# Antibody Fv variants against a Costars domain-containing protein

The target is a Costars domain-containing protein from Sar.

Target sequence: MQDKINDEIEELKKDIQRLGKKNTLGKFSVPFGQLFDDEKAQQYYEALVGTLKAAKKQGVVDFQGQILLKGQHDKIEIILNQE

Starting Fv, with each chain numbered sequentially: VH: DVQLQESGPSLVKPSQTLSLTCSVTGDSVGSSVWSWIRKFPGNRLEYMGYVADDGNTFYNPSLKSRISITRDTSKNQYYLDLNSVTTEDTATYYCANSVGDYWGQGTLVTVSA VL: DIVLTQSPATLSVTPGNSVSLSCRASQSIYALLHWYQQKSHESPRLLIKFASELQSGIPSRFSGSGSGTDFTLSINSVETEDFGMYFCQQSYNELFTFGGGTKLEIK

All structures and mutational effects described here are computed, not measured in experiments.

## The heavy loops and the light-chain edge

The first variant combines heavy Val33→Ile and heavy Asp53→Glu, and computed binding goes down. In the starting design, Val33 rests against target Leu69, while Asp53 grazes target Phe36 and Lys70. The variant cannot be placed reliably on the target, so neither enlarged side chain can be singled out. The starting design remains the working design.

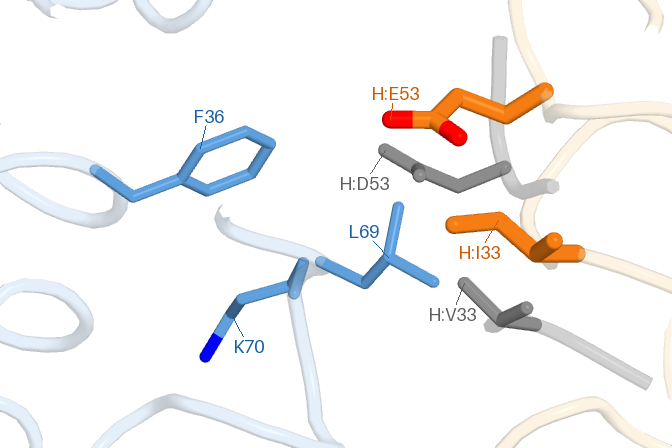
Heavy Val33→Ile and Asp53→Glu near target Phe36, Leu69 and Lys70, with old side chains gray, new ones orange and target residues blue. These views use one predicted model apiece and draw its polar contacts as dashes; the text follows the consensus of the predictions, so the two can differ.

Light Leu32→Phe, in CDR-L1, leaves computed binding about the same. Leucine contacts target Ile76, and the ring also reaches target Gln64, Gly65 and His73. Heavy Asp53 settles against target Phe36 as well. The extra contact brings no evident benefit, and leucine stays.

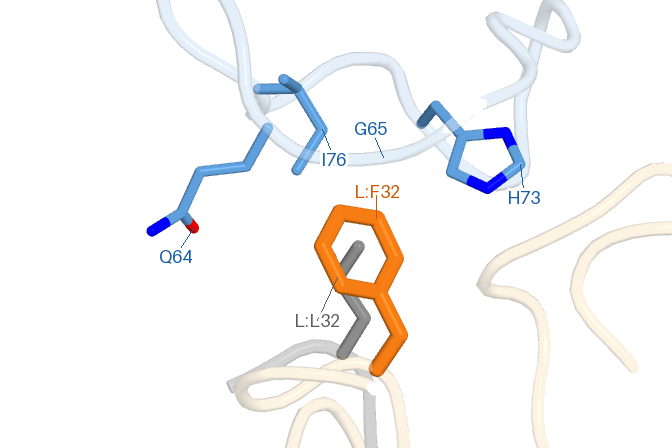
Light Leu32→Phe with target Gln64, Gly65, His73 and Ile76.

The framework mutation light Lys49→Tyr is computed to be unfavorable. Lysine only brushes target Gly71 and Gln72, whereas tyrosine lies against target Lys75 and hydrogen-bonds to it. However, light Glu53 loses its salt bridge to that lysine, and light Phe96 loses contact with target His73. These disturbances may together outweigh the new bond.

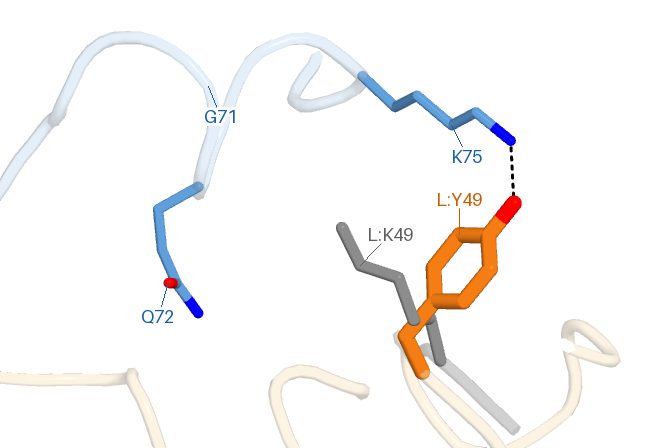
Light Lys49→Tyr with target Gly71, Gln72 and Lys75.

## CDR-H3 and the surrounding loops

With heavy Ser98→His, computed binding goes down sharply. This CDR-H3 serine sits at the margin of target Leu69, Lys70 and Gln72, and the histidine variant yields no dependable model of the complex. The space beside this target loop is probably too narrow for a ring.

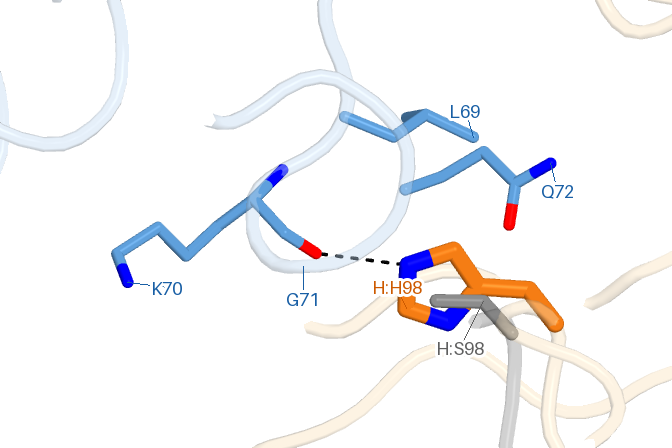
Heavy Ser98→His with target residues Leu69 to Gln72.

A variant carrying heavy Asp53→Leu and heavy Val99→Gly is expected to be a stronger binder and becomes the working design. Leu53 fits against target Phe36 and Lys70, where a nonpolar side chain plausibly suits the aromatic ring and the lysine's hydrocarbon stem better than aspartate does.

Gly99 gives up valine's contact with target Gly71 and its backbone hydrogen bond to target Gln72, while light Phe96 gains contact with Gln72. Removing the side chain may let the loops settle together, but this variant does not separate the two mutations.

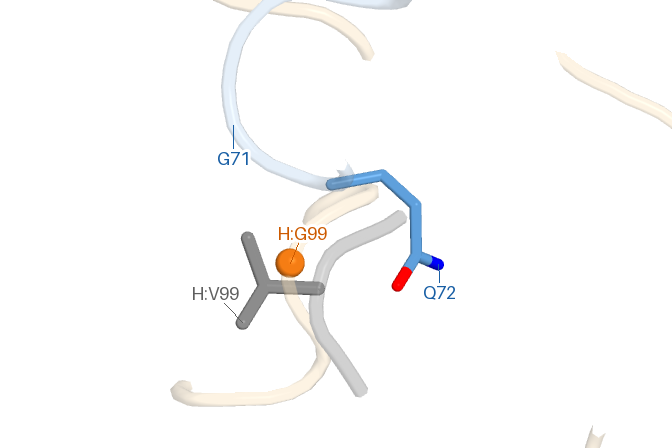
Heavy Val99→Gly with target Gly71 and Gln72.

Computed binding is essentially unchanged by light Tyr92→Trp, in CDR-L3. Both residues lie along target Gly65 and Gln66 and form a main-chain hydrogen bond with Gln66. That bond needs no particular side chain, and the larger ring finds no new partner. Tyrosine is retained.

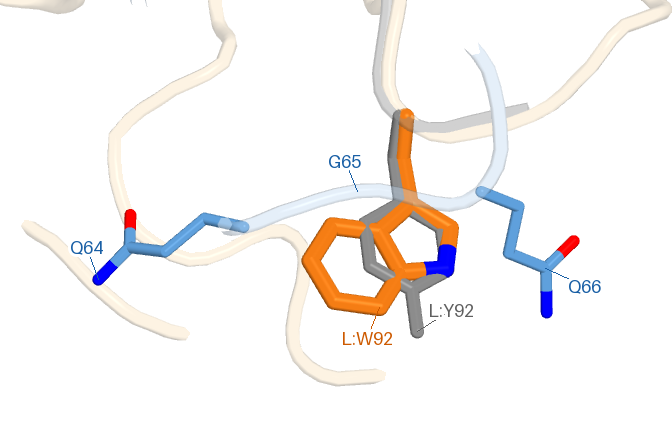
Light Tyr92→Trp with target Gln64, Gly65 and Gln66.

Heavy Ser98→Arg together with light Tyr30→Leu is computed to be strongly unfavorable. In the working design, Ser98 hydrogen-bonds to the backbone of target Lys70, and Tyr30 leans on target Gln64. No reliable binding arrangement emerges for the variant. Crowding by arginine would agree with the histidine result, although Leu30 may contribute.

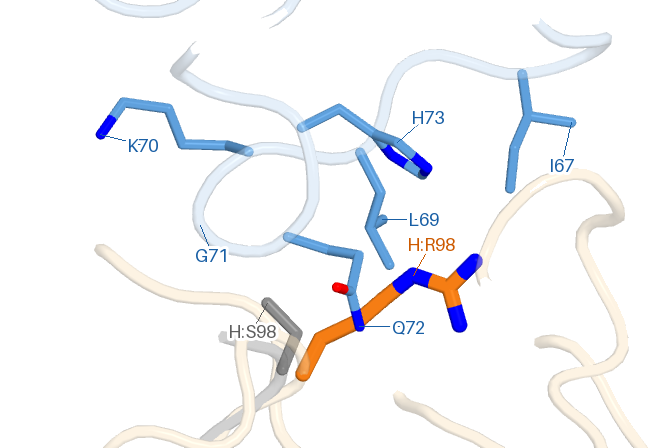
Heavy Ser98→Arg, overlaid on the working design's pose, with target Ile67 and Leu69 to His73.

Reversing a CDR-L2 charge by light Glu53→Lys makes computed binding go down. Glutamate lies against target Lys75 and forms a salt bridge with it, whereas lysine holds no lasting target contact. Heavy Ser98 gains a hydrogen bond to the backbone of target Gln72, but repulsion between the two lysines may count for more.

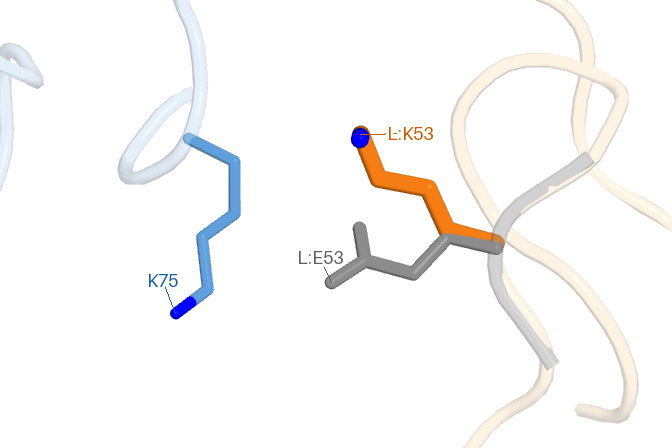
Light Glu53→Lys with target Lys75.

Light Tyr30→Asn is computed to be favorable and is carried forward. Asparagine keeps the contact with target Gln64 and adds a hydrogen bond to the backbone of target Gly65. The backbone of neighboring light Ala31 now bonds to target Gln64, and heavy Ser98 bonds to the backbone of target Gln72. A short amide seems well matched to the exposed main chain around a glycine.

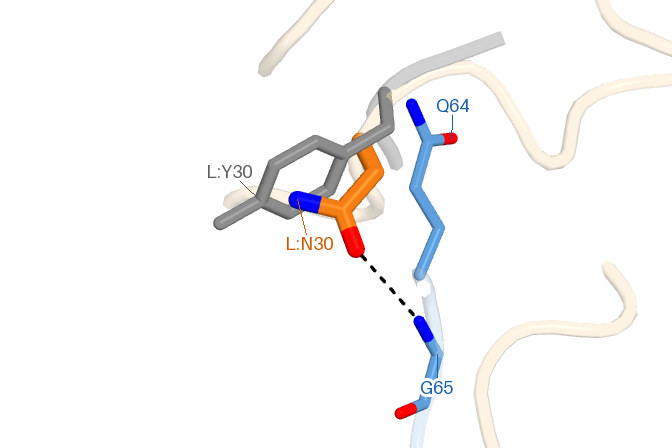
Light Tyr30→Asn with target Gln64 and Gly65.

Pairing heavy Ser98→Thr with the reversion light Asn30→Tyr gives what is expected to be a weaker binder. Threonine only skims target Leu69 and Gln72, without serine's hydrogen bonds to the backbone of target Lys70 and Gln72. Tyr30 still meets target Gln64, but the Gly65 bond and the bond from light Ala31 disappear. Heavy Val33 also loses target Leu69 and Lys70. Because the reversion undoes a known computed gain, threonine's own effect is unclear.

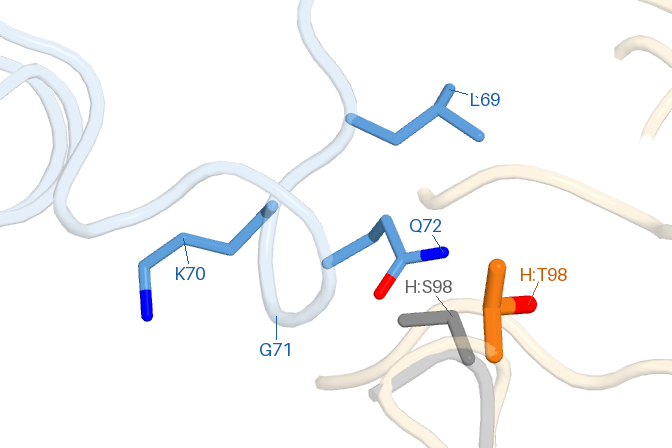
Heavy Ser98→Thr with target residues Leu69 to Gln72.

## The heavy chain along the target's central loop

When heavy Gly99→Val restores the original side chain, computed binding goes down. Glycine scarcely reaches target Gly71 and Gln72, while valine presses against Gly71. Heavy Ser98 then loses its hydrogen bonds to the target backbone, and heavy Val33 loses target Lys70. This single reversion supports a contribution from glycine to the earlier gain.

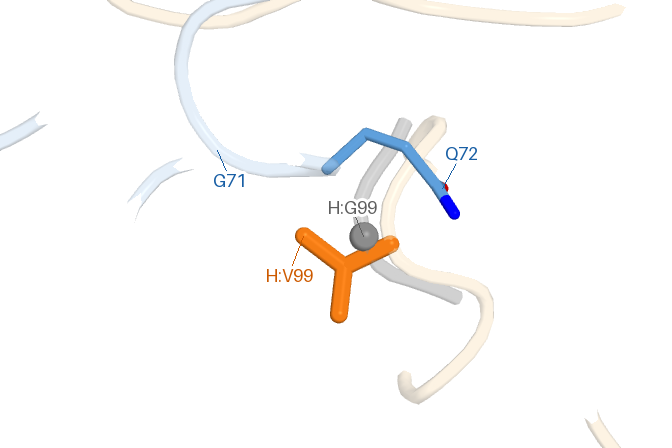
Heavy Gly99→Val with target Gly71 and Gln72.

Heavy Gly99→His is also computed to be unfavorable. Histidine adds contact with target Gly71, with no accompanying losses to explain the result. Taken with valine, it suggests that this position benefits from glycine's small size or backbone freedom.

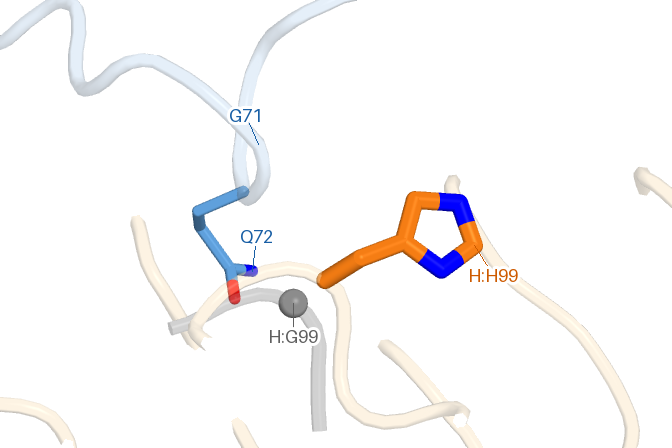
Heavy Gly99→His with target Gly71 and Gln72.

The variant with heavy Ser98→Asn and light Leu32→Val is expected to be a weaker binder. Asn98 keeps a hydrogen bond to the backbone of target Lys70, bonds to target Gln72 through its own backbone, and nestles against target Leu69 and Gln72. Val32 retains leucine's contact with target Gln64 but no longer reaches target Ile76. Either the larger residue at heavy 98 or the lost hydrophobic contact could be responsible.

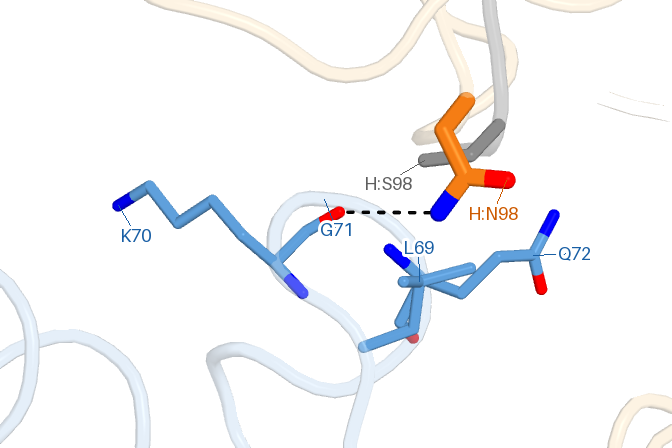
Heavy Ser98→Asn with target residues Leu69 to Gln72.

Computed binding goes down with heavy Val33→Leu, in CDR-H1. Valine touches target Leu69 and Lys70, but leucine keeps only Leu69. Hydrogen bonds from heavy Ser98 and light Lys49 to the target backbone are lost, as is the contact of light Phe96 with target His73. The longer side chain may nudge the whole target loop out of place.

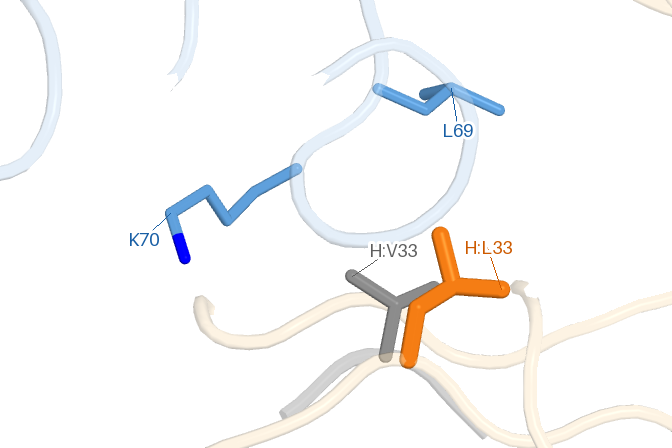
Heavy Val33→Leu with target Leu69 and Lys70.

## Around target Gln72, His73 and Lys75

With light Ser91→Asp, in CDR-L3, computed binding goes up, and this variant becomes the working design. Aspartate preserves serine's hydrogen bonds to target Gln72 and His73, including the bond from its backbone to His73, while its close contact shifts from Gln72 to His73. Heavy Ser98 trades its bonds to the target backbone for one to the Gln72 side chain, and heavy Val33 loses target Lys70. A carboxylate may be the better acceptor for the glutamine amide and histidine ring, especially if that ring is protonated.

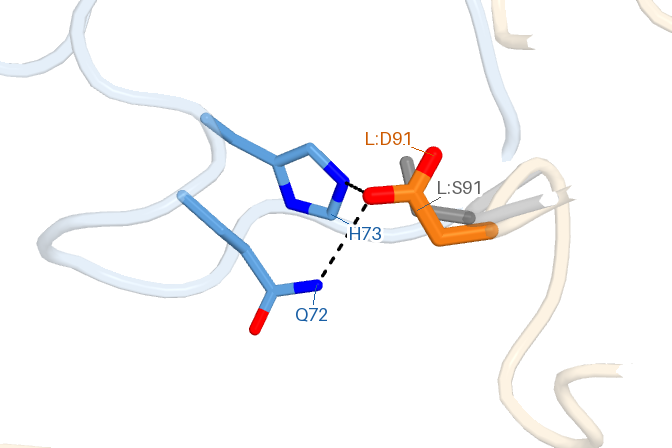
Light Ser91→Asp with target Gln72 and His73.

Light Glu53→Asp is computed to be roughly neutral, and glutamate stays. The shorter acid loses both the salt bridge and steady contact with target Lys75. The bridge therefore appears dispensable, and the earlier cost of lysine here more likely reflects its positive charge.

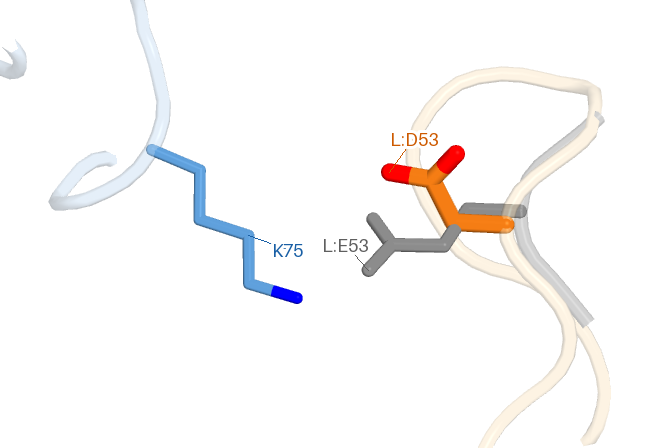
Light Glu53→Asp with target Lys75.

Heavy Ser98→Ile is expected to give a much weaker binder. Isoleucine contacts target Leu69, Gly71 and Gln72 but cannot replace serine's hydrogen bond to Gln72. Light His34 gains a bond to Gln72, and light Asp91 moves against it. Meanwhile, Asp91 loses its backbone bond to target His73, light Phe96 loses target Gln72, and light Leu32 loses target Ile76. A branched hydrophobic group apparently distorts this tight, polar site.

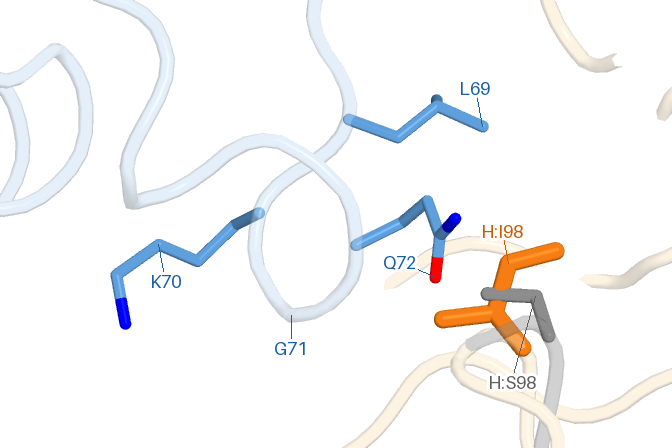
Heavy Ser98→Ile with target residues Leu69 to Gln72.

Heavy Gly100→Thr is computed to be unfavorable. Neither residue holds a steady target contact, and the variant even adds a bond from the heavy Gly99 backbone to target Gln72 and a contact between light Phe50 and target Lys75. The contacts do not explain the decline, which might instead reflect strain in CDR-H3.

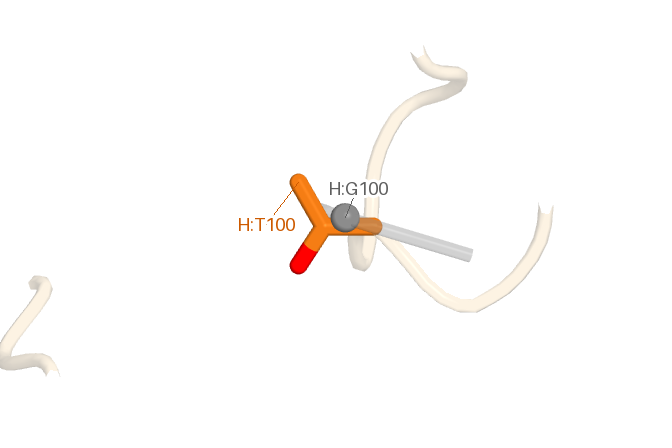
Heavy Gly100→Thr, with no target residue near enough to be drawn.

## The assembled interface

The best design carries heavy Asp53→Leu and Val99→Gly with light Tyr30→Asn and Ser91→Asp. It is expected to be a much stronger binder than the starting Fv, and its interface is modelled with confidence.

Final sequence: VH: DVQLQESGPSLVKPSQTLSLTCSVTGDSVGSSVWSWIRKFPGNRLEYMGYVALDGNTFYNPSLKSRISITRDTSKNQYYLDLNSVTTEDTATYYCANSGGDYWGQGTLVTVSA VL: DIVLTQSPATLSVTPGNSVSLSCRASQSINALLHWYQQKSHESPRLLIKFASELQSGIPSRFSGSGSGTDFTLSINSVETEDFGMYFCQQDYNELFTFGGGTKLEIK

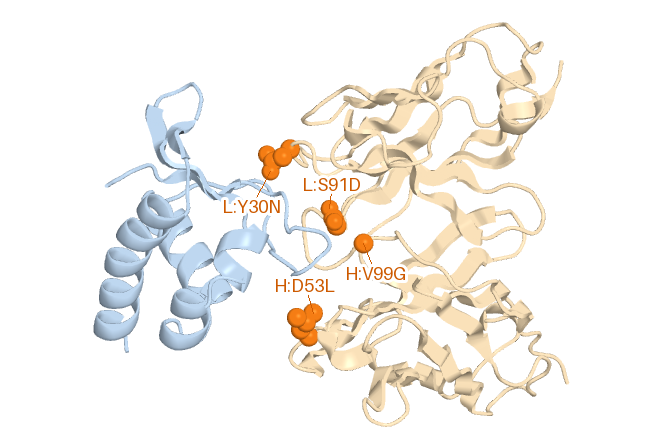
The final complex, with the target pale blue, the Fv pale orange and side chains that differ from the start shown as orange spheres.

The predictions favor a binder that follows the target's loop surface from Gln64 to Ile76 closely. Hydrophobic residues cover its nonpolar parts: heavy Val33 and Tyr50 meet target Leu69, light Phe96 meets target Ile67 and Leu69, and light Leu32 and Phe50 meet target Ile76. Heavy Leu53 extends this cover to target Phe36 and Lys70, though its benefit was never isolated.

Short polar side chains are favored at the hydrogen-bonding sites: light Asn30 for the target Gly65 backbone, light Asp91 for target Gln72 and His73, and heavy Ser98 for target Gln72. Light 92 accepts either tyrosine or tryptophan while pairing with the main chain of target Gln66, and light Asn93 and Glu94 continue along target Gln66 and Ile67. Either acid serves at light 53, opposite target Lys75.

Above all, the predictions argue against bulk at heavy 98. They also disfavor replacing the glycines at heavy 99 and 100, lengthening heavy Val33, and placing tyrosine at light 49 or lysine at light 53. On this target, added contact offers little unless the neighboring interactions survive.